# Mutating an antibody Fv against a ChrR-like cupin domain

The target is a ChrR-like cupin domain-containing protein.

Target sequence: MAKPEFEFTPVSSVDFAPCNPHIEGLSEAILARDSDNDSVTRILKFEPGTDTSPNGVLTHDFWEEVFIFEGSFVDQRLGRTFKAGDWATRPPGMEHGPWVSENGAKMFEVRYYTEPTPAERSN

Starting Fv, numbered sequentially along each chain: VH: EVQLVESGAEVKKPGSSVKVSCKASGDTFNSYTISWVRQAPGQGLEWMGGIIPISGTTNYAQKFQGRVTITADESTSTAYMELSSLRSEDTAVYYCARKLIGFVSGDFSWFLMGVWGQGTTVTVSS VL: QSALTQPASVSGSLGQSVTISCTGSSSDIGKLLYVSWYQQHPGKAPNLMIYDTKRLSGVSNRFSGSKSGNTASLTISGLQAEDEADYYCSSVGPNNQAVFGGGTKLTVL

All structures and binding effects described here are computed predictions, not laboratory measurements.

## 1. Heavy-chain F108G + light-chain L56A

Heavy-chain F108, in CDR-H3, rests against target N20, while light-chain L56, in CDR-L2, grazes the target's tail from E120 to N123. Shrinking both leaves predicted affinity about the same, so the starting design remains the running best.

The glycine only brushes target T59 and H60, and the alanine has no stable contact. CDR-H3 loses hydrogen bonds to target E28 and D38, but heavy-chain V104 picks up target V40, F62 and R111, which may offset the losses.

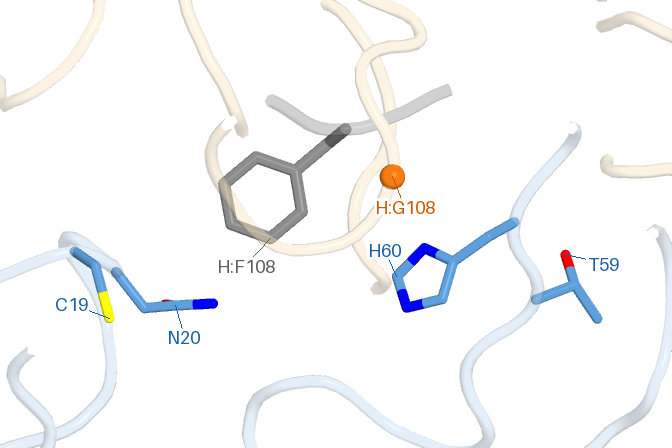
Heavy-chain F108G near target C19, N20, T59 and H60, with the old side chain gray, the new one orange and target residues blue. The close-ups each come from a single predicted structure, whose polar contacts are dashed; only those that persist from model to model count as bonds in the text.

## 2. Heavy-chain T28H

In CDR-H1, histidine replaces a threonine that lightly touches target E115. The candidate comes out behind the running best in the prediction and is dropped. Its complex cannot be modelled reliably, so contacts offer no explanation.

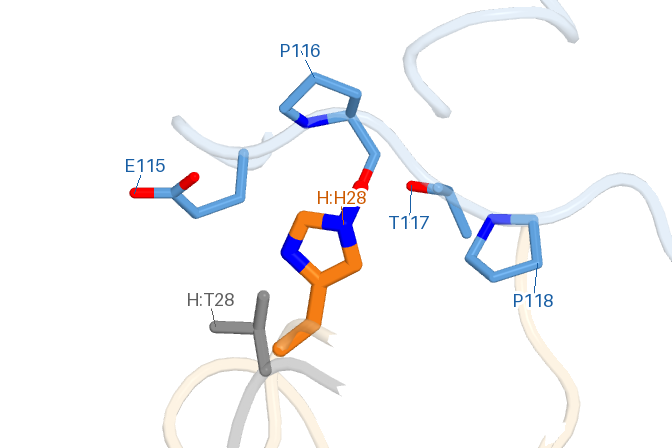
Heavy-chain T28H beside target E115 through P118.

## 3. Heavy-chain I52R

This mutation puts arginine in CDR-H2, where isoleucine lies against target H60 and D61. Predicted affinity decreases, and the isoleucine stays.

No dependable structure emerges. Arginine might seem a natural partner for target D61, but that aspartate already pairs with heavy-chain K99, and a long, charged side chain may fit poorly where a compact one sat.

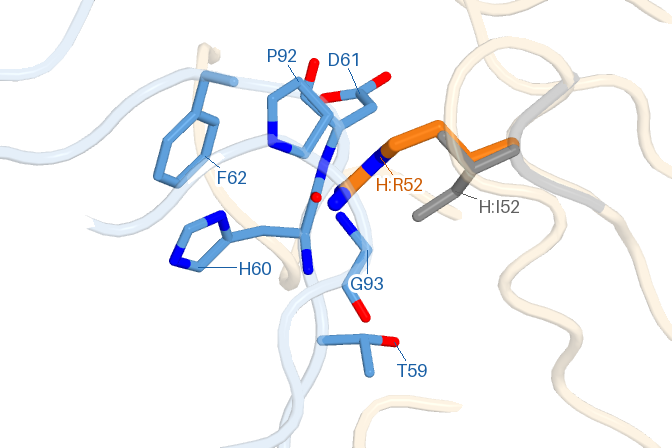
Heavy-chain I52R, laid onto the earlier design's pose, near target H60, D61 and P92.

## 4. Heavy-chain S55Y

Also in CDR-H2, S55 skims target P92 and G93. With tyrosine there, the candidate is inferior by the score and is set aside. Its binding geometry is uncertain, so crowding of the target loop by the ring is only a guess.

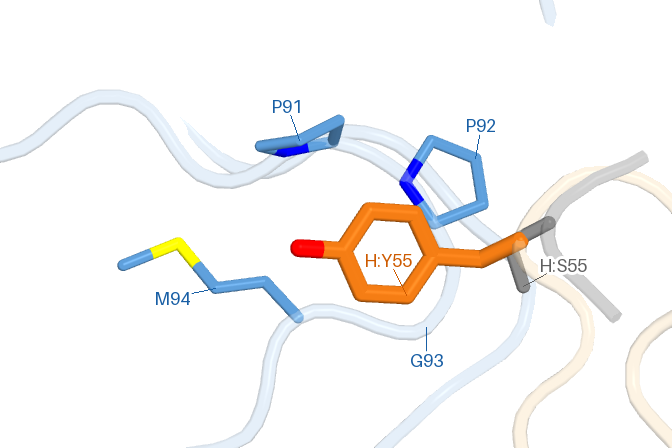
Heavy-chain S55Y next to target P91 through M94.

## 5. Heavy-chain G102P + F103E

In CDR-H3, the backbone of G102 hydrogen-bonds to target D38, and F103 makes glancing contact with target R33, D38 and R121. The double mutant is predicted to bind worse, leaving the running best unchanged.

There is no trustworthy pose to inspect. Proline lacks a backbone NH to donate, and glutamate could repel target D38, so either mutation might be responsible.

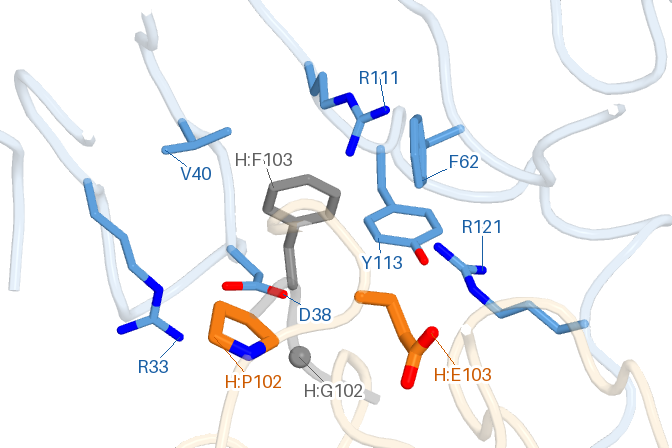
Heavy-chain G102P + F103E with surrounding target residues, including R33, D38 and R121.

## 6. Heavy-chain N30R

Here arginine replaces a CDR-H1 asparagine that has no lasting contact with the target. Predicted affinity increases sharply, and this candidate becomes the running best.

The arginine lies along target E115 and forms a salt bridge with it. Heavy-chain T28 and Y32 also settle against target P118, while heavy-chain T33 trades a hydrogen bond to target D61 for packing. The likely benefit is a positive side chain long enough to reach an acidic stretch that asparagine misses.

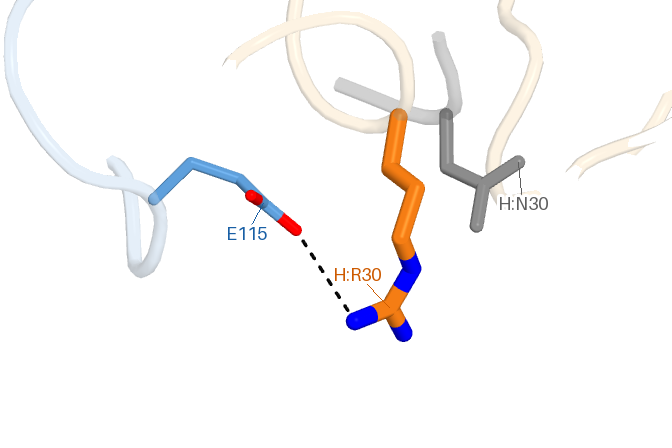
Heavy-chain N30R and target E115.

## 7. Light-chain N96R

The same substitution now goes into CDR-L3, where N96 sits against target L58. This candidate falls far behind in the prediction and is discarded.

The arginine contacts target N55 and L58 but finds no salt bridge. Across the interface, heavy-chain S31, Y32 and T57 lose their packing with target E115, P118 and G93, respectively. Accommodating a bulky, unpaired charge may shift the whole Fv.

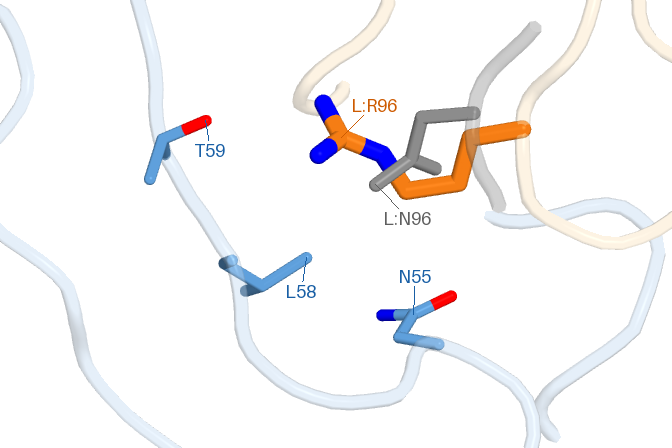
Light-chain N96R among target N55, L58 and T59.

## 8. Heavy-chain I52Y + S109T + light-chain D28T

Heavy-chain I52 and the CDR-H3 residue S109 both press against target H60 and D61, and the serine hydrogen-bonds to that aspartate's backbone and side chain. Light-chain D28, in CDR-L1, just reaches target H22. Together the mutations lower predicted affinity, and none is kept.

The tyrosine spreads over target T59 through D61, P92 and G93, bonding to the backbone of H60. However, heavy-chain T109 bonds to the backbone of target T59 instead of D61, and heavy-chain R30 loses its salt bridge. Light-chain T28 stays marginal. The lost polar contacts may outweigh the added packing, though no single mutation can be blamed.

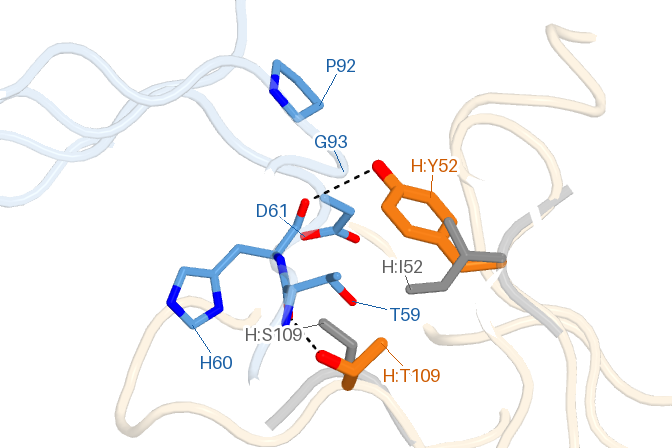
Heavy-chain I52Y + S109T near target T59, H60 and D61, with the old binder laid onto the new pose.

## 9. Heavy-chain F103P + light-chain D28S + Y34K

In the running best, heavy-chain F103 bonds through its backbone to target D38. In CDR-L1, D28 grazes target H22, while Y34 covers target C19 and P21 and hydrogen-bonds to the C19 backbone. The candidate is predicted to bind worse and goes no further.

Proline gives up the bond to D38, serine remains peripheral, and lysine holds no persistent contact. Heavy-chain S109 also loses its bonds to target D61. These losses plausibly add up, but their shares cannot be separated.

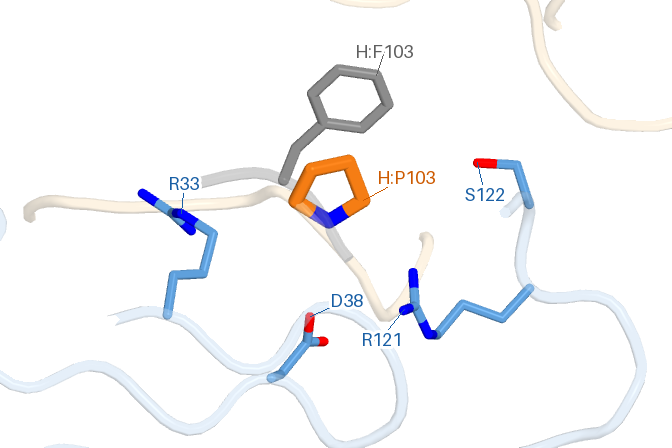
Heavy-chain F103P with target R33, D38, R121 and S122.

## 10. Heavy-chain S31V

Valine replaces a CDR-H1 serine that leans on target E115. The prediction is essentially level, so the serine is retained.

Valine touches both target Y113 and E115, but heavy-chain T28 loses contact with target P118. This looks like an even exchange at a position that tolerates either small side chain.

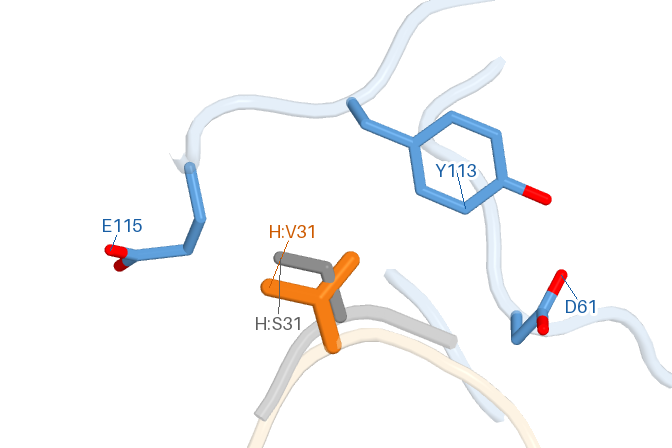
Heavy-chain S31V near target D61, Y113 and E115.

## 11. Heavy-chain Y32F + light-chain Y34F + L56D

Two tyrosines lose their hydroxyls: heavy-chain Y32, which meets target Y113 and P118 from CDR-H1, and light-chain Y34, which engages target C19 and P21. Light-chain L56, faintly touching target N123, becomes aspartate. By the score the combination is inferior, and the running best holds.

Each phenylalanine keeps just one partner, target Y113 and C19 respectively, and the aspartate makes no consistent contact. Losing the hydrogen bond to the C19 backbone is a plausible cost, although this candidate does not isolate it.

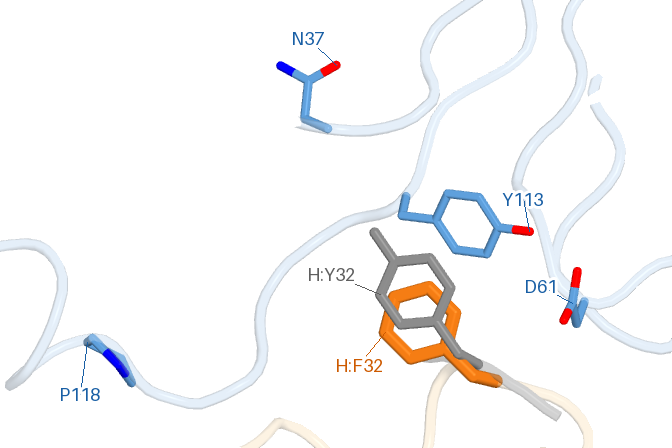
Heavy-chain Y32F with target N37, D61, Y113 and P118.

## 12. Heavy-chain I101R + V104S + S105T

All three sites lie in CDR-H3. I101 contacts target P118 and bonds through its backbone to target E120, V104 rests on target R33, and S105 has no regular partner in the running best. The candidate comes out ahead in the prediction, and all three mutations join N30R in the running best.

R101 hydrogen-bonds to the backbone of target D36, S104 only brushes R33, and T105 stays unengaged. New hydrogen bonds link heavy-chain S31 and Y32 to target T114 and D38, and light-chain N96 to target N55. Arginine may suit the acidic loop around D36, but the credit belongs to the set. Heavy-chain R30 loses its salt bridge to target E115, so that pairing appears dispensable here.

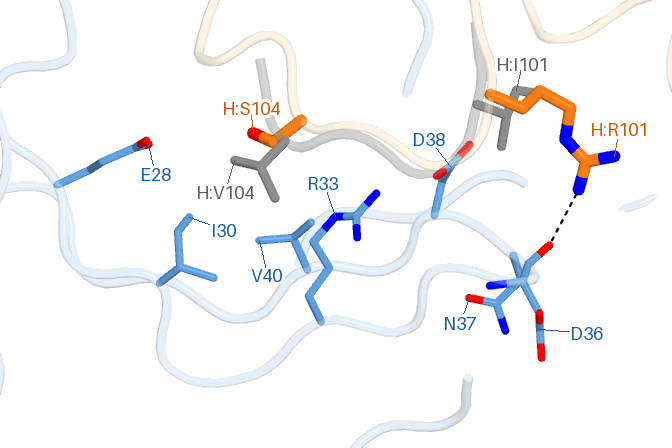
Heavy-chain I101R + V104S near target R33, D36 and D38.

## 13. Light-chain G93A + N96Q

In CDR-L3, G93 now has no firm target contact, and N96 hydrogen-bonds to the backbone of target N55. With each lengthened by one carbon, predicted affinity increases, and both mutations are carried forward.

Glutamine bonds to the backbones of target N55, V57 and T59 while lying against L58. Alanine only skims target H22, but light-chain V92 and P94 regain contact with that histidine, and light-chain N95 with target P54. Bonds from heavy-chain W110 to target T59 and light-chain K31 to target P21 disappear. Glutamine's neutral amide probably matches this backbone better than asparagine's shorter reach or arginine's charged bulk, though alanine may contribute too.

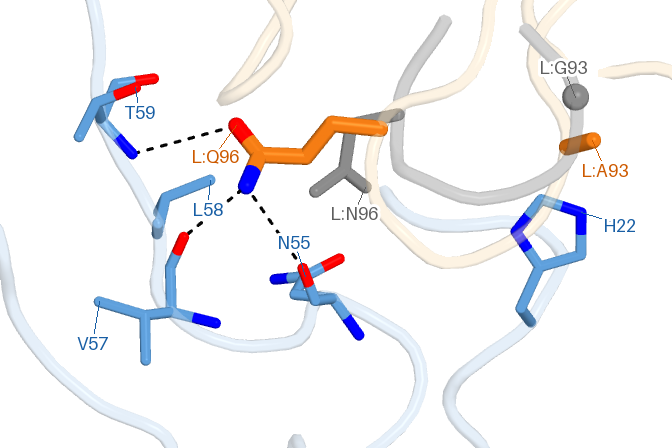
Light-chain G93A + N96Q with target H22, N55, V57, L58 and T59.

## 14. Heavy-chain K99F

Phenylalanine replaces the CDR-H3 lysine that forms a salt bridge with target D61 and a hydrogen bond with target Y113. Predicted affinity decreases steeply, and the lysine stays.

The complex has no convincing predicted arrangement. A nonpolar ring can make neither of the lysine's bonds, which is the likeliest explanation.

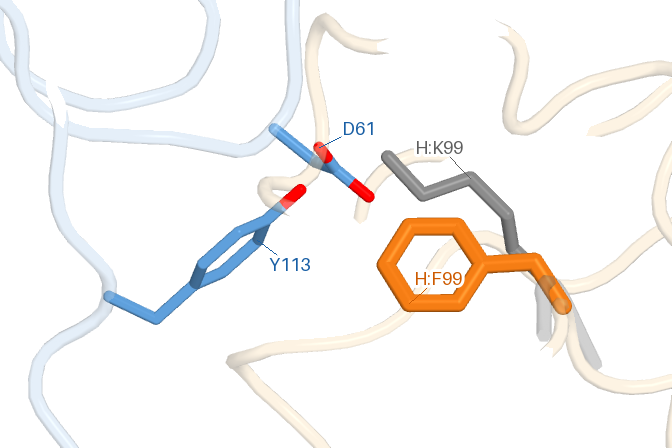
Heavy-chain K99F, laid onto the earlier design's pose, beside target D61 and Y113.

## What the predictions favor

The overall best is candidate 13, carrying heavy-chain N30R + I101R + V104S + S105T and light-chain G93A + N96Q. It is predicted to bind far better than the start, with a confidently modelled interface.

Final sequence: VH: EVQLVESGAEVKKPGSSVKVSCKASGDTFRSYTISWVRQAPGQGLEWMGGIIPISGTTNYAQKFQGRVTITADESTSTAYMELSSLRSEDTAVYYCARKLRGFSTGDFSWFLMGVWGQGTTVTVSS VL: QSALTQPASVSGSLGQSVTISCTGSSSDIGKLLYVSWYQQHPGKAPNLMIYDTKRLSGVSNRFSGSKSGNTASLTISGLQAEDEADYYCSSVAPNQQAVFGGGTKLTVL

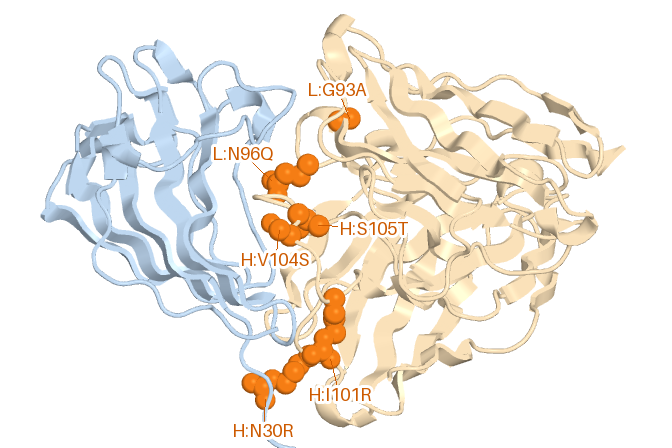
The final complex, with the target pale blue, the binder pale orange and side chains that differ from the start as orange spheres.

The predictions favor a polar network around target D61: a positive lysine at heavy-chain 99, a small hydroxyl at heavy-chain 109 and the backbone of heavy-chain T33, with compact, hydrophobic heavy-chain I52 alongside. In CDR-H3, the backbones of G102 and F103 hold target D38, while acidic D107 pairs with target R42 and R111, despite lying near target E64.

Around that center, they favor tyrosines at heavy-chain 32 and light-chain 34, with nonpolar light-chain L33 covering target P18 through P21. Arginine at heavy-chain 30 is the only gain traced to one mutation, though it ends up against target P116 rather than E115. Arginine at heavy-chain 101 and glutamine at light-chain 96 are favored as parts of their sets.

The predictions argue against phenylalanine at heavy-chain 99, arginine at light-chain 96, and the bulkier residues tried at heavy-chain 28, 52 and 55. More tentatively, since these came in combinations, they discourage proline at heavy-chain 102 or 103 and replacing either tyrosine.